# Side-chain replacements in a nanobody against Gp14

The nanobody covered a helical surface of Gp14, formed by one stretch near the start of the chain and another near its end. Nonpolar side chains and a glycine lay there among acidic residues, glutamines and arginines.

Target sequence: MTDSDFSELAARVDAVGQTMLRLIGHLEEQGCVDGVRFSQALRRFGAARRQLPDPIQARGGEVVLQMVQMLDEARSRR

Starting nanobody: EVQLVESGGGLVQPGGSLTLSCAASGFPVIWNKMAWYRQAPGKKRELVAAILMFDIKLYMDSVKGRFTISRDNAKNSVYLQMNSLRAEDTAVYYCARLNDAGSDGGSWGQGTLVTVSS

Structure prediction before any mutation:
């Protein structure tokens, strides 16, 4: 993977992640999603995925847990 | 009110280490792209390191393997661990939100001076 390919992928991951987390927040504000329960479910999913033997899947679990932290932080500011 | 306060700069010998800190207020660092820039006398401010969503980390080539960017969400702070320092690393280091770094009224801190000298 070249440096330009890495930078492009990083930009796409950032854009998709930011958009998805903000959509979830909007849905929480509209009452479509119970944000606290959703964060708990994601935390269980991320923790379970971290235990997988494939290091790529395990790393994905860590990313999910960071996303939960972002959702929780945003909720605490509302 | 957005504020960024850099600290940890100082005088260090070549080969030495320093940890720079950036305390942020008015916004959560976990939701923002954060960066360290530096400016040496007579040179343009240059991007040193950035930390993006999901702790994706970017470094300028000359600091790769020597510098590490990180953040602490509980303290709402960003750090730059600088190891194996060289005279060329001498500069004022600035913390910024990455998306603000190119604007005239961007939110920069006051900077912290790092001097690498015998």
């Amino acid at each position: 993977m070249t440096d330009s390919d890495f930078s492009e992928l990083a930009a796409r991951v950032d854009a998709v992640g930011q958009t998805m987390l903000r959509l979830i927040g909007h849905l929480e504000e509209q009452g479509c999603v119970d944000g606290v329960r959703f964060s708990q479910a994601l935390r269980r999913f991320g923790a379970a995925r971290r235990q997988l033997p494939d290091p790529i899947q395990a790393r994905g679990g860590e990313v999910v847990l960071q996303m939960v932290q972002m959702l929780d932080e945003a909720r605490s500011r509302r | 009110e957005v504020q960024l306060v850099e600290s940890g700069g100082g005088l260090v010998q070549p080969g030495g280490s320093l940890t720079l800190s950036c305390a942020a207020s008015g916004f959560p660092v976990i939701w923002n792209k954060m960066a360290w820039y530096r400016q040496a006398p007579g040179k343009k401010r240059e991007l040193v390191a950035a930390i993006l969503m999901f702790d994706i980390k970017l470094y300028m080539d000359s600091v790769k393997g020597r510098f590490t960017i990180s953040r602490d969400n509980a303290k709402n702070s960003v750090y730059l661990q600088m190891n194996s320092l060289r005279a060329e690393d001498t500069a004022v280091y600035y913390c910024a939100r990455l998306n603000d770094a190119g604007s005239d009224g961007g939110s920069w801190g006051q900077g912290t001076l790092v001097t690498v000298s015998s």

All structures and outcomes here were predictions of the interface and its quality, and none was checked by experiment. Residues are numbered sequentially along each chain, without an antibody scheme.

At the start, the binder's CDR1 loop placed Ile30 and Trp31 around target Met70, while binder Lys33 paired with target Asp14. In CDR2, Met53 and Phe54 bridged the two helical stretches, and Ile56 and Leu58 rested on target Phe6. Each mutant was made from, and compared with, the best design so far, called the template.

## 1. I30R

The CDR1 replacement I30R came out behind in the prediction. Ile30 had rested against target Gln69, Met70 and Glu73, and the arginine mutant could not be placed reliably. A compact nonpolar side chain may have suited this patch better than a charged one, despite the nearby glutamate.

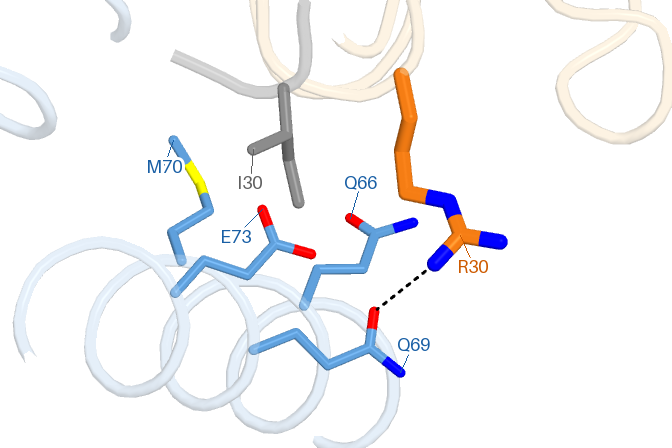
I30R beside target Gln66, Gln69, Met70 and Glu73, with the old side chain gray, the new one orange and the target's residues blue. Only one of the repeated predictions is pictured each time, with dashes for its possible hydrogen bonds; the discussion ignores those that don't recur across predictions.

## 2. W31F and M53V

Combining W31F in CDR1 with M53V in CDR2 left the mutant behind the template. Trp31 had reached target Gln18, Leu21, Arg22, Met70 and Ala74, while Met53 had covered target Asp14, Gly17, Gln18 and Met70. No dependable binding arrangement emerged, and neither replacement could be blamed alone.

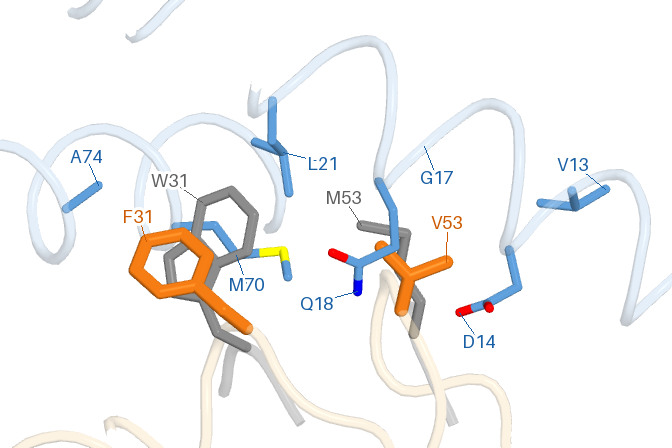
W31F and M53V with target residues including Asp14, Gly17, Leu21 and Met70.

## 3. P28G and K33S

With P28G and K33S, both in CDR1, the mutant came out ahead and became the template. Pro28 had leaned on target Glu73, whereas Gly28 only grazed target Arg77. Ser33 exchanged the lysine's salt bridge for hydrogen bonds to target Asp14 and Gln18.

Binder Leu52 gained target Ala10 and Asp14, and binder Phe54 left target Gly17. Binder Trp31 reached target Arg77 but lost Leu21 and its hydrogen bond to the Met70 backbone. The smaller residues may have let the loops settle differently, though their contributions were not separated.

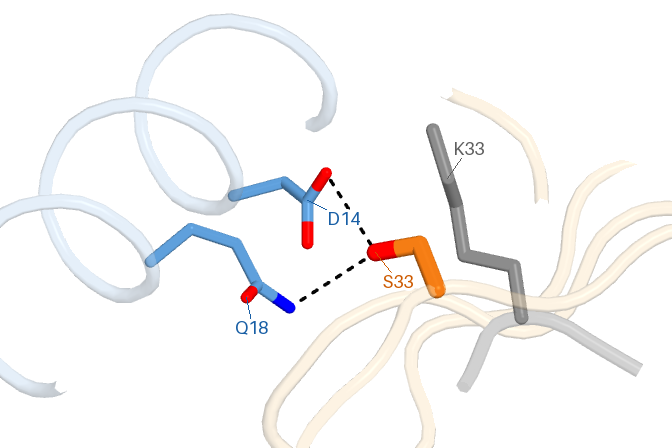
K33S beside target Asp14 and Gln18.

## 4. W31F

On its own, W31F came out ahead in the prediction and was kept. Phenylalanine met the same target residues as tryptophan had in this template, Glu73, Ala74 and Arg77, while binder Ser33 lost its bond to target Gln18. The larger ring seemed unnecessary, although the contacts did not explain the gain.

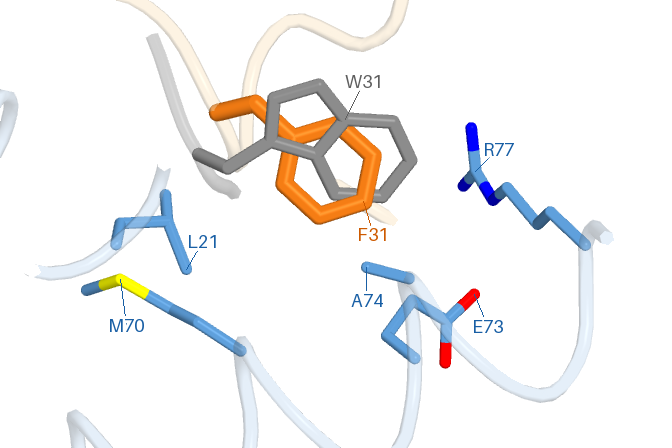
W31F among target Leu21, Met70, Glu73, Ala74 and Arg77.

## 5. F54Y

The prediction put F54Y, in CDR2, far behind. Phe54 had sat among target Val13, Val63, Gln66, Met67 and Met70, and the tyrosine mutant had no trustworthy placement. This largely nonpolar pocket probably lacked either room or a hydrogen-bond partner for the added hydroxyl.

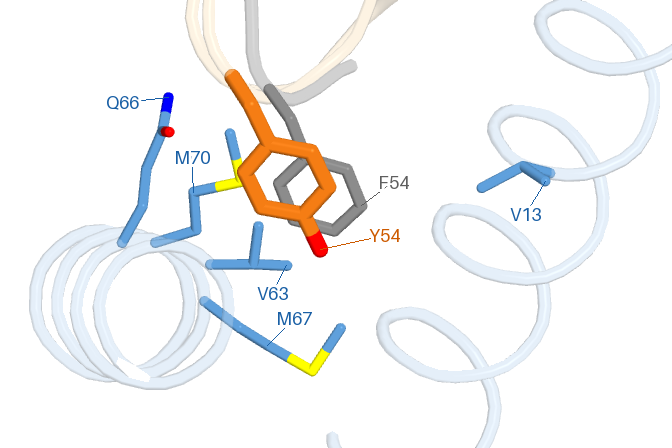
F54Y among target Val13, Val63, Gln66, Met67 and Met70.

## 6. G28S

G28S in CDR1 came out behind. Serine formed a hydrogen bond to target Arg77, which glycine had only brushed, and binder Phe31 gained contact with target Leu21. These additions did not account for the result; glycine's backbone freedom may have mattered more.

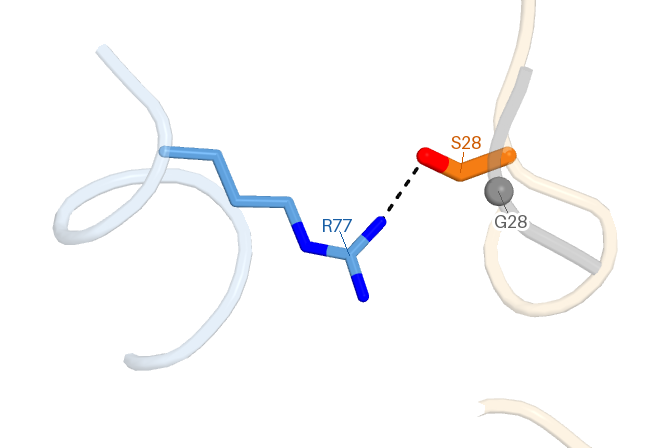
G28S beside target Arg77.

## 7. I56E

The CDR2 mutant I56E fell far behind in the prediction. Ile56 had lain against target Val13, and with glutamate the complex was too uncertain to interpret. Moving a carboxylate out of water and against a nonpolar side chain is costly, which was a plausible cause.

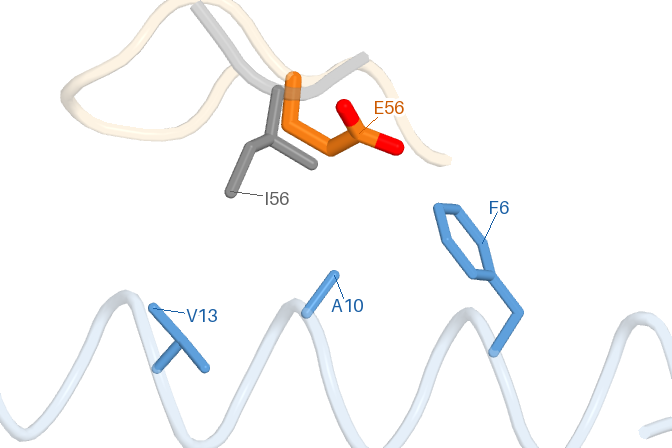
I56E near target Phe6, Ala10 and Val13.

## 8. S33D and L52Y

Together, S33D in CDR1 and L52Y in CDR2 came out far behind. Ser33 had hydrogen-bonded to target Asp14, whereas Asp33 put a second negative charge beside it. Tyr52 kept the leucine's contact with target Asp14 but lost Ala10. Binder Met53 also parted from target Met67, and binder Leu58 from target Ser7. Both repulsion and bulk could have contributed.

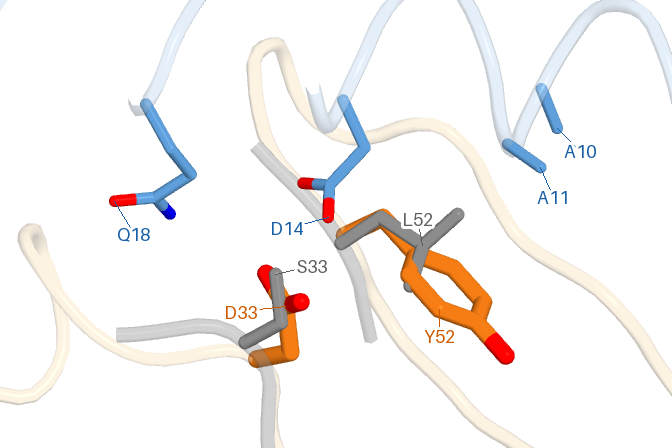
S33D and L52Y with target Ala10, Ala11, Asp14 and Gln18.

## 9. F54V

F54V finished far behind the template. The mutant could not be positioned with confidence, and valine was probably too short to fill the phenylalanine's pocket between target Val13, Val63 and Met67. Taken with the tyrosine result, this suggested that the site needed both size and nonpolar character.

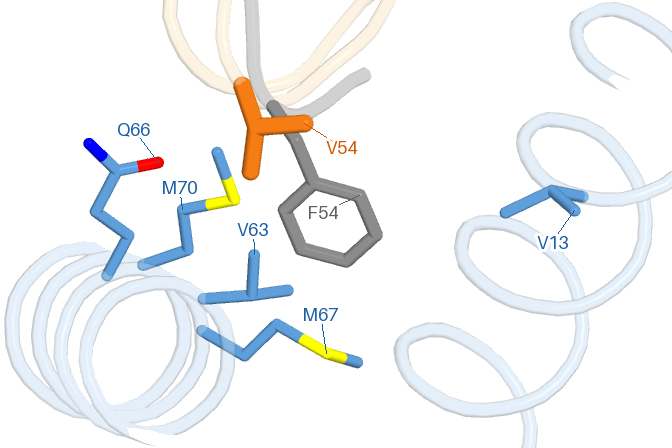
F54V among target Val13, Val63, Gln66, Met67 and Met70.

## 10. I30M and M53I

The pair I30M and M53I came out ahead, and both were carried forward. Met30 retained the contacts with target Met70 and Glu73. Ile53 kept the backbone hydrogen bond to target Asp14 and most of the methionine's packing, but no longer reached target Leu21 or Met67.

Binder Phe31 took up target Leu21, and binder Asn32 and Ser33 gained hydrogen bonds to target Arg22 and Gln18, respectively. Binder Phe54 lost target Val13. A better seating of CDR1 may have explained the gain, which belonged to the two replacements jointly.

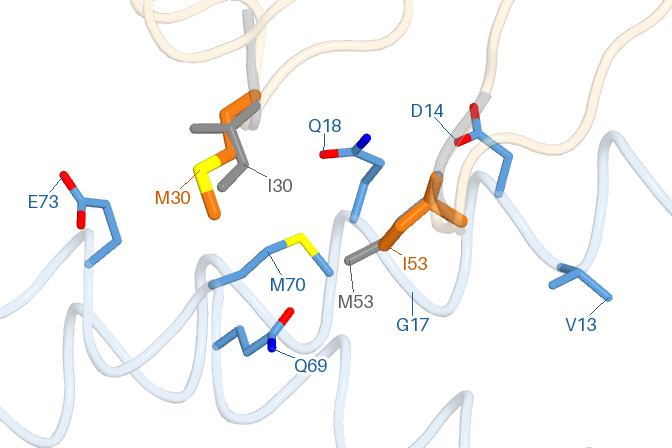
I30M and M53I with target residues including Asp14, Gly17, Met70 and Glu73.

## 11. F31L

F31L in CDR1 moved ahead in the prediction and joined the template. Leucine held on to target Leu21, Met70, Glu73 and Ala74, giving up Arg77 and a backbone hydrogen bond to Arg22. Binder Ile53 and Phe54 both gained target Val13, so the smaller side chain may have let CDR2 fit more closely.

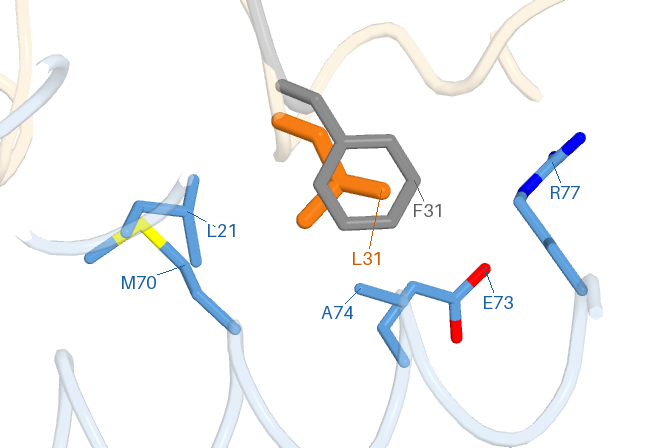
F31L among target Leu21, Met70, Glu73, Ala74 and Arg77.

## 12. G28D and I53L

The mutant carrying G28D and I53L came out behind. Unlike glycine, Asp28 formed a salt bridge with target Arg77, but it also lay near the target's negative Glu73. Leu53 lost packing against target Val13 and Asp14 and reached Leu21, which binder Leu31 ceased to touch. Either the charge conflict or the shifted packing could have been responsible.

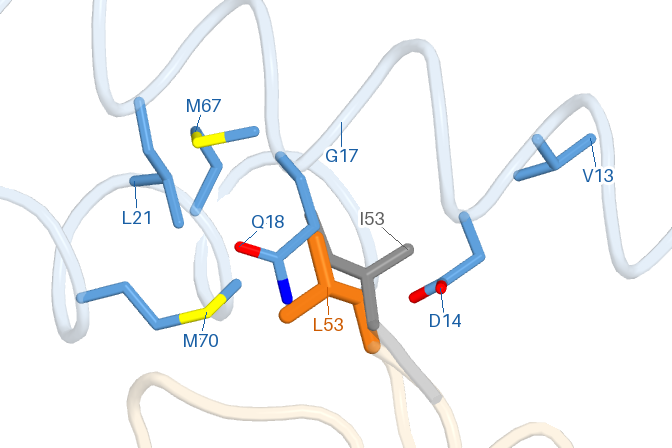
I53L with target residues including Val13, Asp14, Gly17 and Leu21.

## 13. M30R and I53L

Pairing M30R with I53L put the mutant behind in the prediction. Arg30 kept the methionine's contacts with target Gln69 and Met70 and made a salt bridge to Glu73. Leu53 traded packing on target Val13, Asp14 and Met70 for Leu21, again at the expense of binder Leu31. The new ion pair was apparently not enough to offset the other changes.

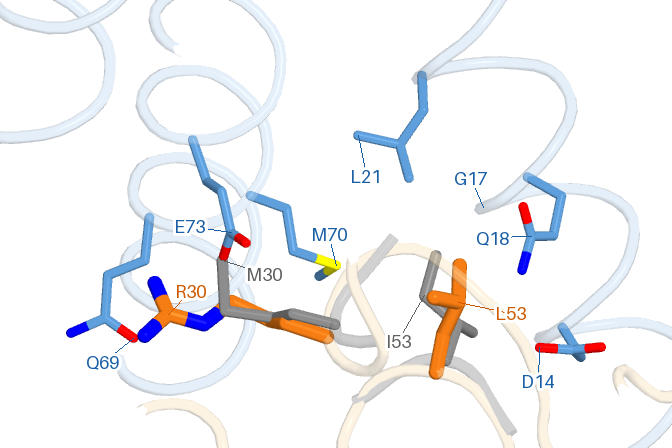
M30R and I53L with target residues including Gly17, Leu21, Met70 and Glu73.

## 14. M30I and I53L

M30I with I53L came out behind the template. Ile30 touched the same target residues as methionine, while Leu53 once more left target Val13 and took over target Leu21 from binder Leu31. The recurring pattern suggested that isoleucine's shape fitted position 53 better, although I53L was never tested alone.

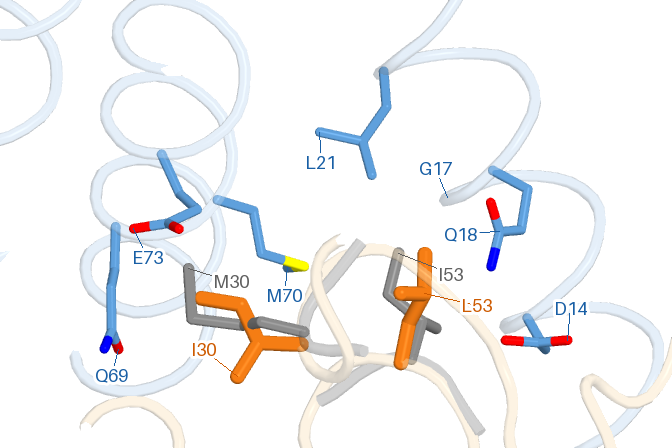
M30I and I53L with target residues including Gln18, Leu21, Gln69 and Met70.

## 15. G28E and L52R

The prediction placed G28E with L52R far behind. Glu28, like aspartate, paired with target Arg77 while approaching the like charge of Glu73. Arg52 kept the leucine's contacts with target Ala10 and Asp14 but formed no salt bridge. Binder Ile53 and Ile56 lost target Val13, and binder Leu58 lost target Phe6, suggesting that the pair had loosened the nonpolar packing of CDR2.

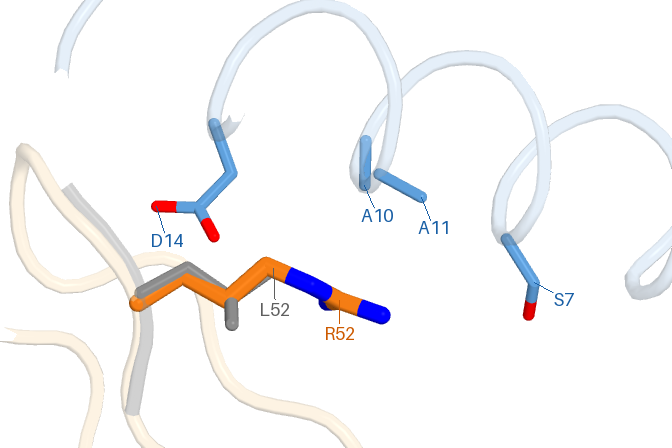
L52R near target Ser7, Ala10, Ala11 and Asp14.

## 16. F27V and S33D

Two CDR1 replacements, F27V and S33D, together came out behind. Position 27 only skimmed target Arg77 with either side chain. Asp33 kept a hydrogen bond to target Gln18 but replaced the one to Asp14 with a meeting of like charges. Binder Leu31, Leu52 and Leu58 lost target Leu21, Ala10 and Ser7, respectively. Repulsion seemed the likelier cause, though it was not isolated.

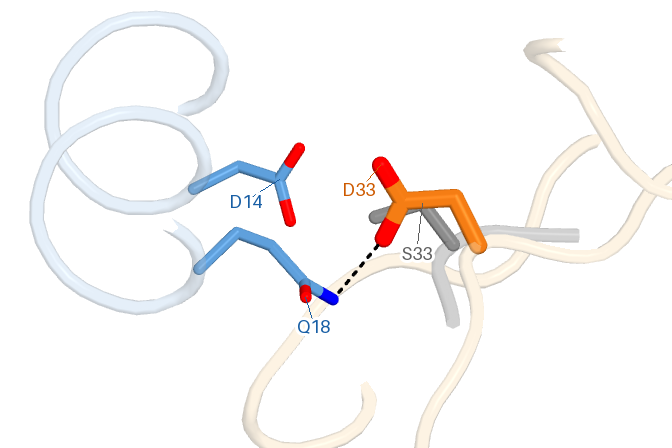
S33D beside target Asp14 and Gln18.

## 17. F27D and L31W

With F27D and L31W, the mutant dropped far behind in the prediction. Asp27 made no lasting contact with the target. Trp31 kept target Leu21 and Ala74 and added Arg22, but lost the leucine's hold on Met70 and Glu73; binder Ile53 also lost target Gln18. This agreed with a preference for less bulk at position 31, although removing Phe27 might also have unsettled the loop.

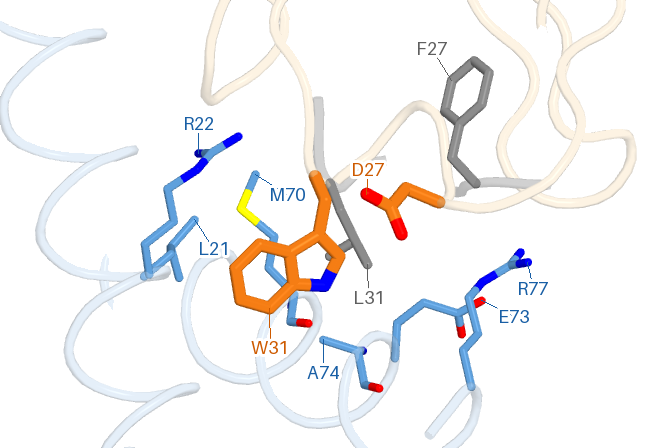
F27D and L31W with target Leu21, Arg22, Met70, Glu73, Ala74 and Arg77.

## 18. L52K and L98K

L52K in CDR2 with L98K in CDR3 came out behind. Lys52 still touched target Asp14 but lost Ala10, and Lys98 gave up the leucine's faint contact with target Asp14. Neither lysine formed a salt bridge. Binder Ser33 and Ile53 lost target Gln18, and binder Leu31 lost target Leu21, so the charges appeared to cost contacts without supplying any.

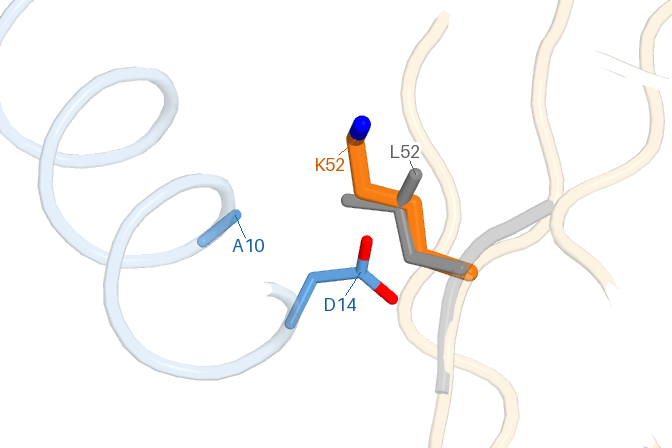
L52K beside target Ala10 and Asp14.

## The resulting design and the target's preferences

Mutant 11 was the best overall and came out far ahead of the start, with a confidently predicted interface. It carried P28G, I30M, W31L, K33S and M53I.

Final nanobody: EVQLVESGGGLVQPGGSLTLSCAASGFGVMLNSMAWYRQAPGKKRELVAAILIFDIKLYMDSVKGRFTISRDNAKNSVYLQMNSLRAEDTAVYYCARLNDAGSDGGSWGQGTLVTVSS

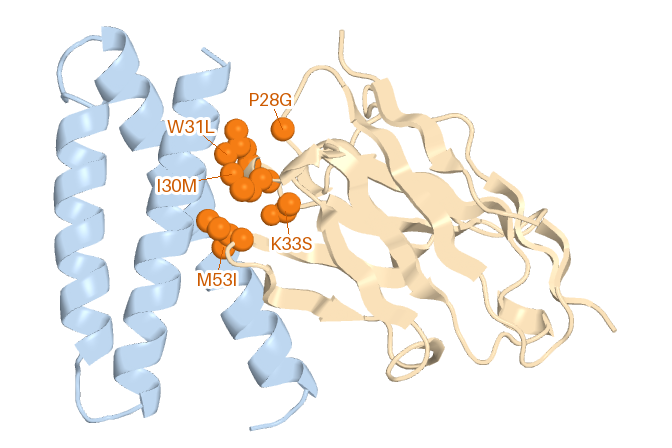
The whole final complex, with Gp14 pale blue, the nanobody pale orange and the side chains that differ from the start as orange spheres.

The predictions favored a nonpolar core with closely matched shapes. Binder Phe54 filled the pocket formed by target Val13, Val63, Gln66, Met67 and Met70. Binder Ile53 lay across target Gly17, and binder Leu52, Ile56 and Leu58 covered the helix from target Phe6 to Asp14. In CDR1, Met30 and the moderately sized Leu31 covered target Met70 and Glu73. Neutral polar residues served the border, with binder Ser33 bonding to target Asp14 and Gln18 and binder Asn32 to target Arg22, while glycine was preferred at binder position 28.

The clearest things to avoid in the binder were tyrosine or valine at 54 and glutamate at 56. Arginine at 30 and aromatic bulk at 31 were also disfavored. So, on the evidence of paired replacements only, were acidic residues at 28 or 33, leucine at 53, and tyrosine or basic residues at 52. Predicted binding generally benefited more from well-fitted nonpolar side chains than from added salt bridges.